# A nanobody against a 4Fe-4S domain protein from Anaerococcus hydrogenalis

A loop glutamate marks this site, with an arginine, a serine and a lysine from the starting nanobody all gathered around it. It belongs to our target, a 4Fe-4S Mo/W bis-MGD-type domain-containing protein from Anaerococcus hydrogenalis. The structures here are modeled, so read every effect on binding as a prediction rather than a measurement.

Target sequence: MKNKELVCIKCPRGCKLFISNIEHPDQLIVEGNQCPRGEQYAVDEIVDPKRTITATIKLISETERRLPIRTDGEIPKKLYKEIVDEINKMKVKAPIKRGQVLVENIKDTGVDLISTKAVRK

Starting nanobody: EVQLVESGGGLVQPGGSLRLSCAASGGRSNNVNVGWFRQAPGKEREFVAAIGDVFDLTAYADSVKGRFTISADNSKNTAYLQMNSLKPEDTAVYYCAKWNLLSFSDWGQGTLVTVSS

The predicted pose of the binder on its target:
Amino acid sequence: MKNKELVCIKCPRGCKLFISNIEHPDQLIVEGNQCPRGEQYAVDEIVDPKRTITATIKLISETERRLPIRTDGEIPKKLYKEIVDEINKMKVKAPIKRGQVLVENIKDTGVDLISTKAVRK
Amino acid sequence: EVQLVESGGGLVQPGGSLRLSCAASGGRSNNVNVGWFRQAPGKEREFVAAIGDVFDLTAYADSVKGRFTISADNSKNTAYLQMNSLKPEDTAVYYCAKWNLLSFSDWGQGTLVTVSS
């Protein structure tokens, strides 16, 4: 039986959460939350953790060789490897605008892949 | 939501040409990232060609290389499939779909291409 500790980030209280029964995700036991959002946060972090991807992609341009990119929202961590591996095989060509959507709705997540930098040529 | 509409299908003789269009609307991007697929009667849908315009990327199925050319017009949010030297085995309903990095979605309704004498 394994336990995990988290700090809830859903409000300024920062409740310290204790999660047990992790080997049975449908029956997690969450303690220390002061509101329902803390309990749901703990369940989500154990069952389906999500994060923003930040990375670089190969760039064809006169001035730069790599373009910084990110997802414009959080995606399931389980998709990271597939997405990063595909990004590493690809290249984009200038010009690129800051915030330009390179791929919409990546892997049907509802989240876009965007450039964080403008490269004119 | 993204909507894709195919057009340009029809009846053509063997050796003839057609140009299909895939027009996109409702998206968050002007980049044309689409693929073309086709489905003949009684067969599974198969890949034909894809374009990721901002990625300078095109891909073709072996069965159409040298005969089909995919292109894009970002100002119109439209991809084109120029089909030359058409054969009876190219007869199918042609569909376009949005490329979502490792997946395809938002499939169009299809446009019928018939290659027959």

Numbering runs sequentially along each chain, with no antibody scheme. The glutamate is target E104, and the nanobody's CDR1 lies along the loop that carries it. CDR2 meets a hydrophobic patch nearby, while CDR3 reaches the helix bearing target E82, I83 and E86. Each variant is built on and compared with the template, meaning the best design so far.

## The hydrophobic patch and its borders

The binder is first modified through F55I/N100I/L101Y, and its predicted affinity falls sharply. In the template, CDR2's F55 sits against target I57, M90, V92, L102 and V103. In CDR3, N100 hydrogen-bonds to target D108 and the K107 backbone, and L101 rests on target I83, E86, M90 and I106. The variant has no reliable docked position. It removes a ring, discards an amide and enlarges a leucine all at once, so we cannot apportion the blame.

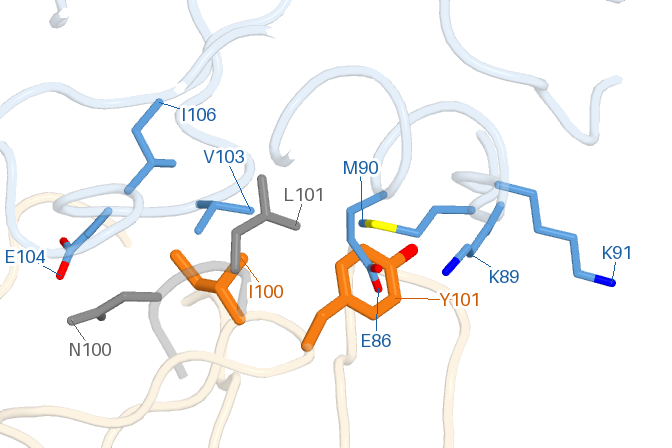
Binder swaps L101Y and N100I, laid onto the template's pose near target E86, M90, E104 and I106, with old side chains gray, new ones orange and target residues blue. Dashes in these pictures mark polar contacts in a single prediction; the description keeps to bonds found in a majority of the models.

For the N31R variant, computed affinity drops far below the template's. N31, in CDR1, hydrogen-bonds to target Q100 and the backbone of target V101, whereas the arginine version cannot be placed with confidence. I suspect a long, charged side chain is hard to accommodate so close to the target's main chain.

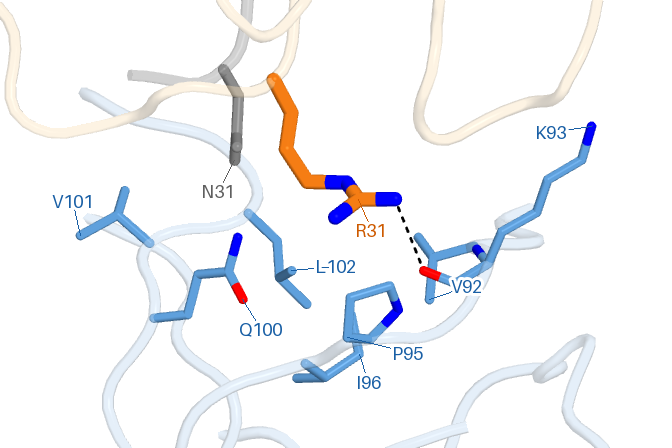
Binder swap N31R near target Q100, V101 and L102.

## CDR3 between the helix and the loop

The W99R/L102M/S105H variant's modeled grip is much looser than the template's. Before these swaps, binder W99 lies on target M90, binder L102 meets target E82, E86 and K107, and binder S105 only grazes target N105 and D108. Afterward, no convincing complex emerges. Replacing an indole with a charge beside a methionine could be costly, but that swap is not tested separately.

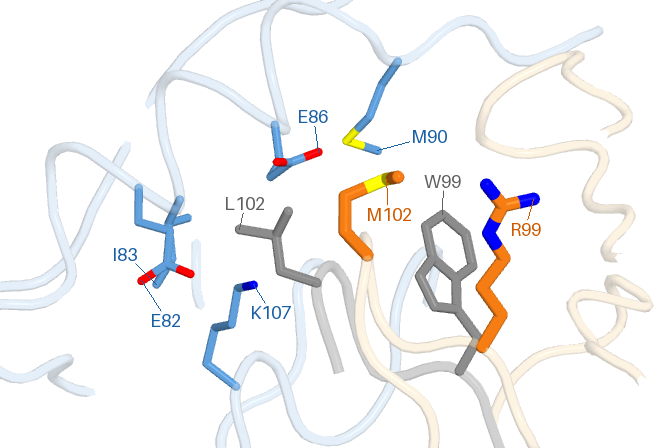
Binder swaps L102M and W99R beside target E82, E86, M90 and K107.

L102F on its own renders the binder less sticky in the prediction. The phenylalanine keeps the leucine's partners and adds target I83, yet binder R28 and K98 both stop packing against target E104. The larger ring may gain its extra contact by shifting how the rest of the nanobody sits.

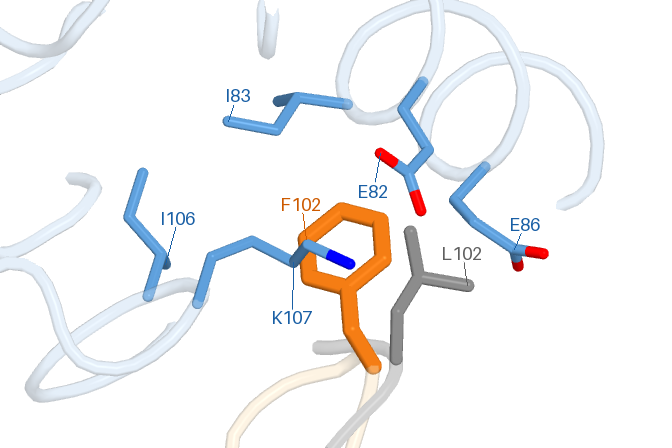
Binder swap L102F among target E82, I83, E86, I106 and K107.

N33A/G52A/S103T produces tighter predicted binding, and this variant becomes the template. In CDR1, A33 gives up the asparagine's hydrogen bond to the backbone of target L102. CDR2's position 52 makes no lasting target contact as either residue. In CDR3, T103 settles against target K107, which the serine only brushed.

Elsewhere, binder R28 gains a salt bridge to target E104, and binder N100 bonds to that glutamate's backbone while releasing target D108. Binder S29 stops packing on E104, and binder L102 leaves target K107. The new bonds to E104 may explain the gain, though no single swap can take the credit.

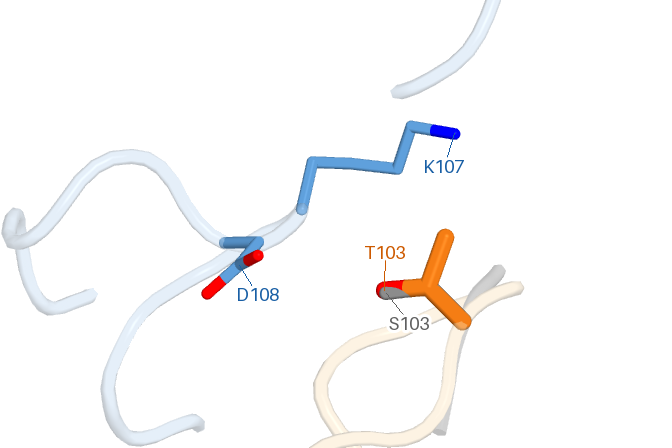
Binder swap S103T beside target K107 and D108.

## Nonpolar contacts around target M90

Carrying F55M, the modeled complex appears far less stable than the template. The phenylalanine spans the patch from target I57 and M90 to V103, and with methionine the binder finds no dependable pose. Both side chains are hydrophobic, so the likely difference is shape: a flexible chain makes a poor substitute for a broad, rigid ring.

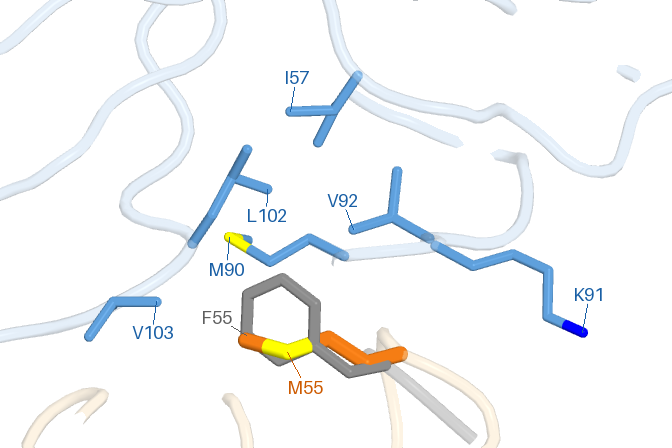
Binder swap F55M at the patch of target I57, M90, V92, L102 and V103.

With the binder modified through L101N, expected affinity falls steeply. The leucine lies among target I83, M90 and I106, next to E86, while the asparagine version yields no trustworthy arrangement. An amide of similar size would presumably shed its water in these largely nonpolar surroundings and get little in return.

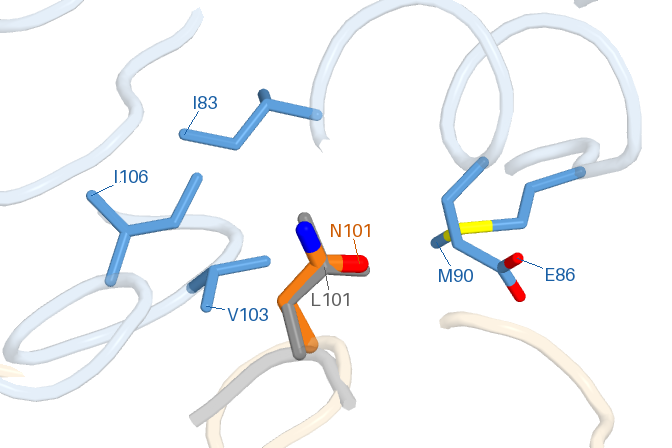
Binder swap L101N, laid onto the template's pose near target I83, E86, M90 and I106.

## The rim of the interface

For the D53E variant, predicted affinity stays about level, and the template is kept. This CDR2 residue only skims target K93, whether it is aspartate or glutamate. An extra methylene might seem a way to reach the lysine, but no steady salt bridge forms.

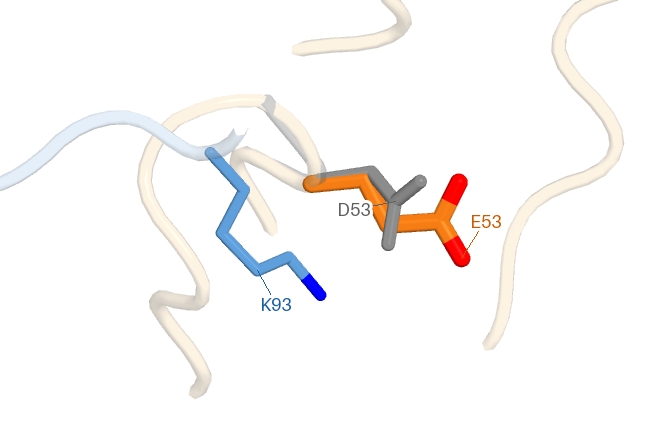
Binder swap D53E near target K93.

The N30S variant's computed grip is no tighter or looser than before, so the asparagine stays. Neither side chain at this CDR1 position keeps contact with the target, which probably explains why one small polar residue serves as well as the other.

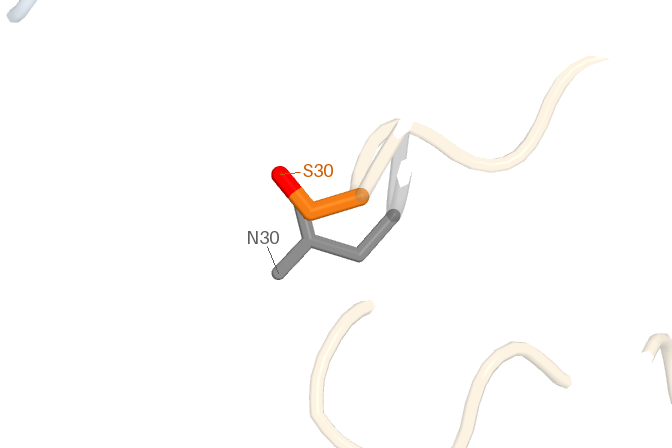
Binder swap N30S, with no target residue close enough to be drawn.

## Along the target's main chain and charged residues

V54Y/N100Q/L102K renders the binder much less sticky in the model. In the template, binder V54 makes a main-chain hydrogen bond with target K93, and binder N100 bonds to the backbones of target E104 and K107. Binder L102 leans on target E82 and E86. A lysine looks like a natural partner for those acids, but the variant's placement is too uncertain to show any such pairing. The bulky tyrosine or the longer amide could equally be responsible for the drop.

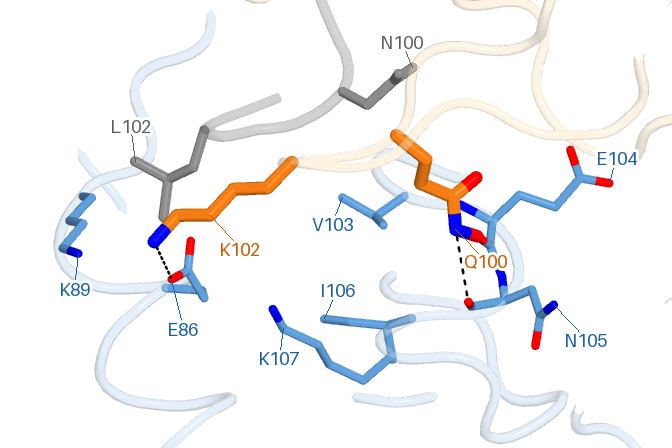
Binder swaps N100Q and L102K near target E86, E104, N105, I106 and K107.

T103S produces essentially equivalent predicted binding, and the template retains its threonine. Without the methyl group, the binder's side chain goes from resting on target K107 to just grazing K107 and D108. Since this reverses one part of N33A/G52A/S103T at little cost, the earlier gain probably owes more to one or both alanines.

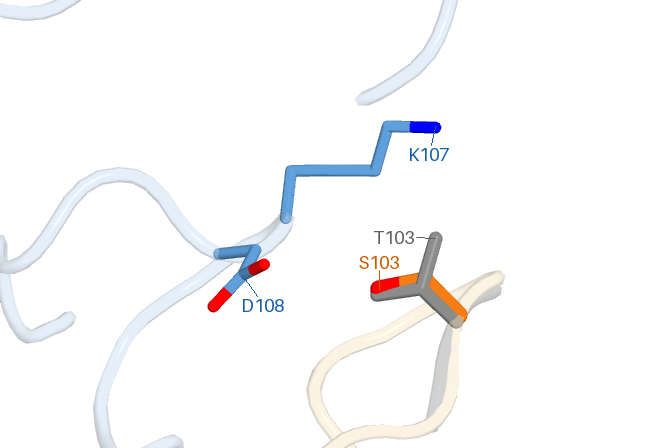
Binder swap T103S beside target K107 and D108.

Carrying R28N/D56S/K98L, the complex is predicted to be far less stable. In the template, binder R28 forms salt bridges with target E104 and D112, binder K98 forms another with E104, and binder D56 hardly reaches target K93. The variant has no well-defined binding mode. Losing both positive charges that face E104 is a plausible cause, although their separate contributions are hidden here.

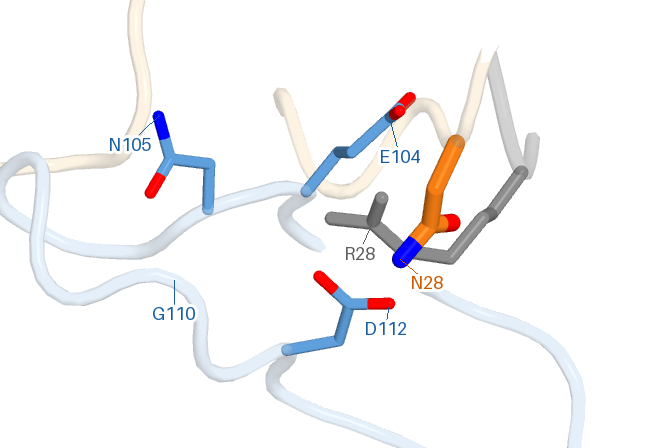
Binder swap R28N, laid onto the template's pose near target E104 and D112.

## The patch and the CDR1 edge

When the binder is modified through F55L, its computed affinity falls a long way. The ring's contacts with target I57, M90, V92, L102 and V103 give way to a complex that cannot be modeled confidently. Leucine, like methionine, is nonpolar but smaller and not flat, which strengthens the inference that this patch needs the ring's breadth.

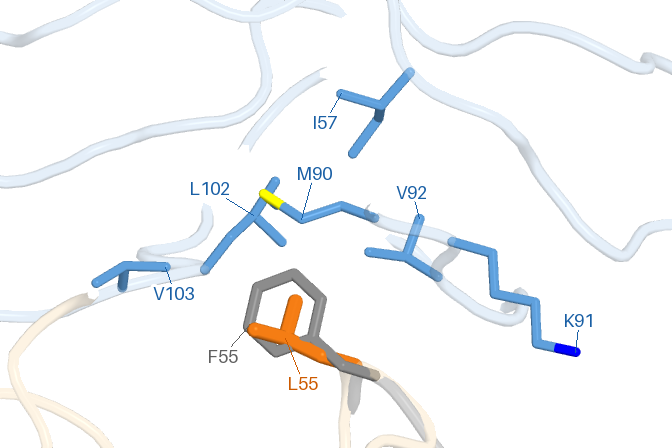
Binder swap F55L among target I57, M90, V92, L102 and V103.

For the N31S/L102F/T103S variant, predicted affinity falls relative to the template. Binder S31 loses the asparagine's bonds to target Q100 and V101, and binder S103 slips off target K107, only brushing D108. Binder F102 adds target I83, I106 and K107 to its contacts, and binder S29 packs on target E104 again.

Meanwhile, R28's salt bridge to target E104, N100's main-chain bond to target K107 and L101's contact with target I83 all disappear. This resembles L102F alone, with local packing gained at the expense of other contacts, though N31S may contribute too.

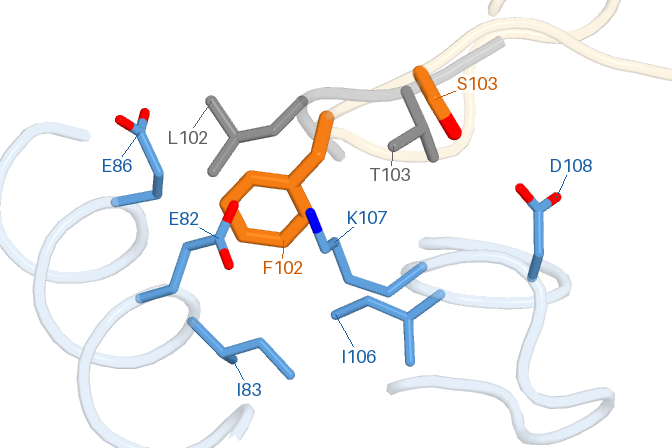
Binder swaps L102F and T103S near target E82, I83, E86, K107 and D108.

The R28M variant's predicted grip is far looser than the template's. The arginine lies against target E104 and D112 and pairs with both, whereas the methionine version settles into no credible pose. Methionine offers much of the same length without the charge, so the salt bridges appear to be what counts.

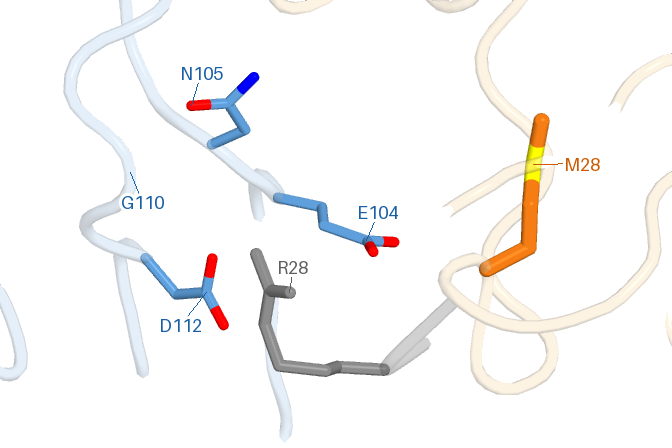
Binder swap R28M, laid onto the template's pose near target E104 and D112.

N31T renders the binder stickier in the prediction, and it becomes the template. The threonine makes only glancing contact with target Q100, giving up the asparagine's hydrogen bonds to Q100 and the V101 backbone. The contacts therefore do not explain the gain. A compact, β-branched residue might help shape CDR1, but that is conjecture.

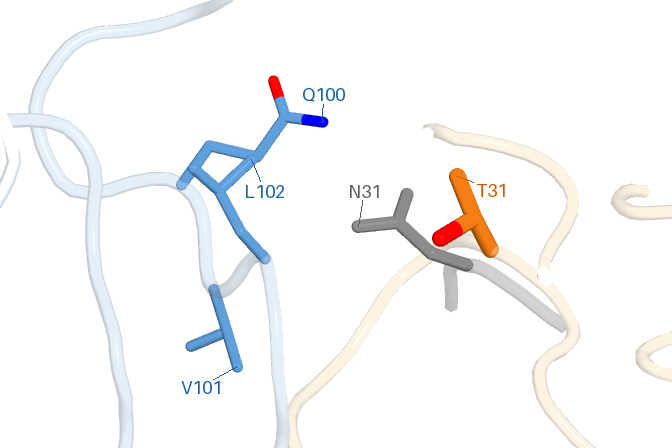
Binder swap N31T near target Q100, V101 and L102.

## What the target wants

The best design overall carries N31T/N33A/G52A/S103T. It is predicted to bind far better than the starting nanobody, with moderate confidence in the modeled interface.

Final nanobody: EVQLVESGGGLVQPGGSLRLSCAASGGRSNTVAVGWFRQAPGKEREFVAAIADVFDLTAYADSVKGRFTISADNSKNTAYLQMNSLKPEDTAVYYCAKWNLLTFSDWGQGTLVTVSS

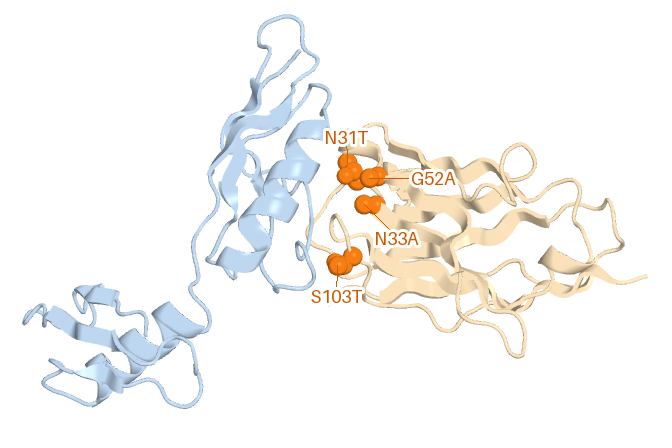
The whole final complex, with the target pale blue, the binder pale orange and side chains that differ from the start as orange spheres.

The predictions favor a binder that pairs positive charges with the target's acidic loop residues: R28 with E104 and D112, and K98 with E104. They also favor an aromatic ring at binder position 55 on the patch around target M90, and leucine at binder 101 against target I83, M90 and I106. The evidence is firmest for R28, F55 and L101, each of which was swapped alone.

Binder S29 and N100 supply small polar groups along the target's backbone, and W99 now rests on target V103, though none was tested by itself. At binder 102, leucine is preferred to phenylalanine. Threonine does best of the residues tried at binder 31, and the alanines at 33 and 52 are worth keeping together. Binder positions 30, 53 and 103 tolerate the conservative swaps tried.

The models argue against removing the charge at binder 28, putting methionine or leucine at 55, placing an amide at 101 or introducing arginine at 31. They also discourage extra bulk against the target's helix when it comes at the cost of contacts with target E104.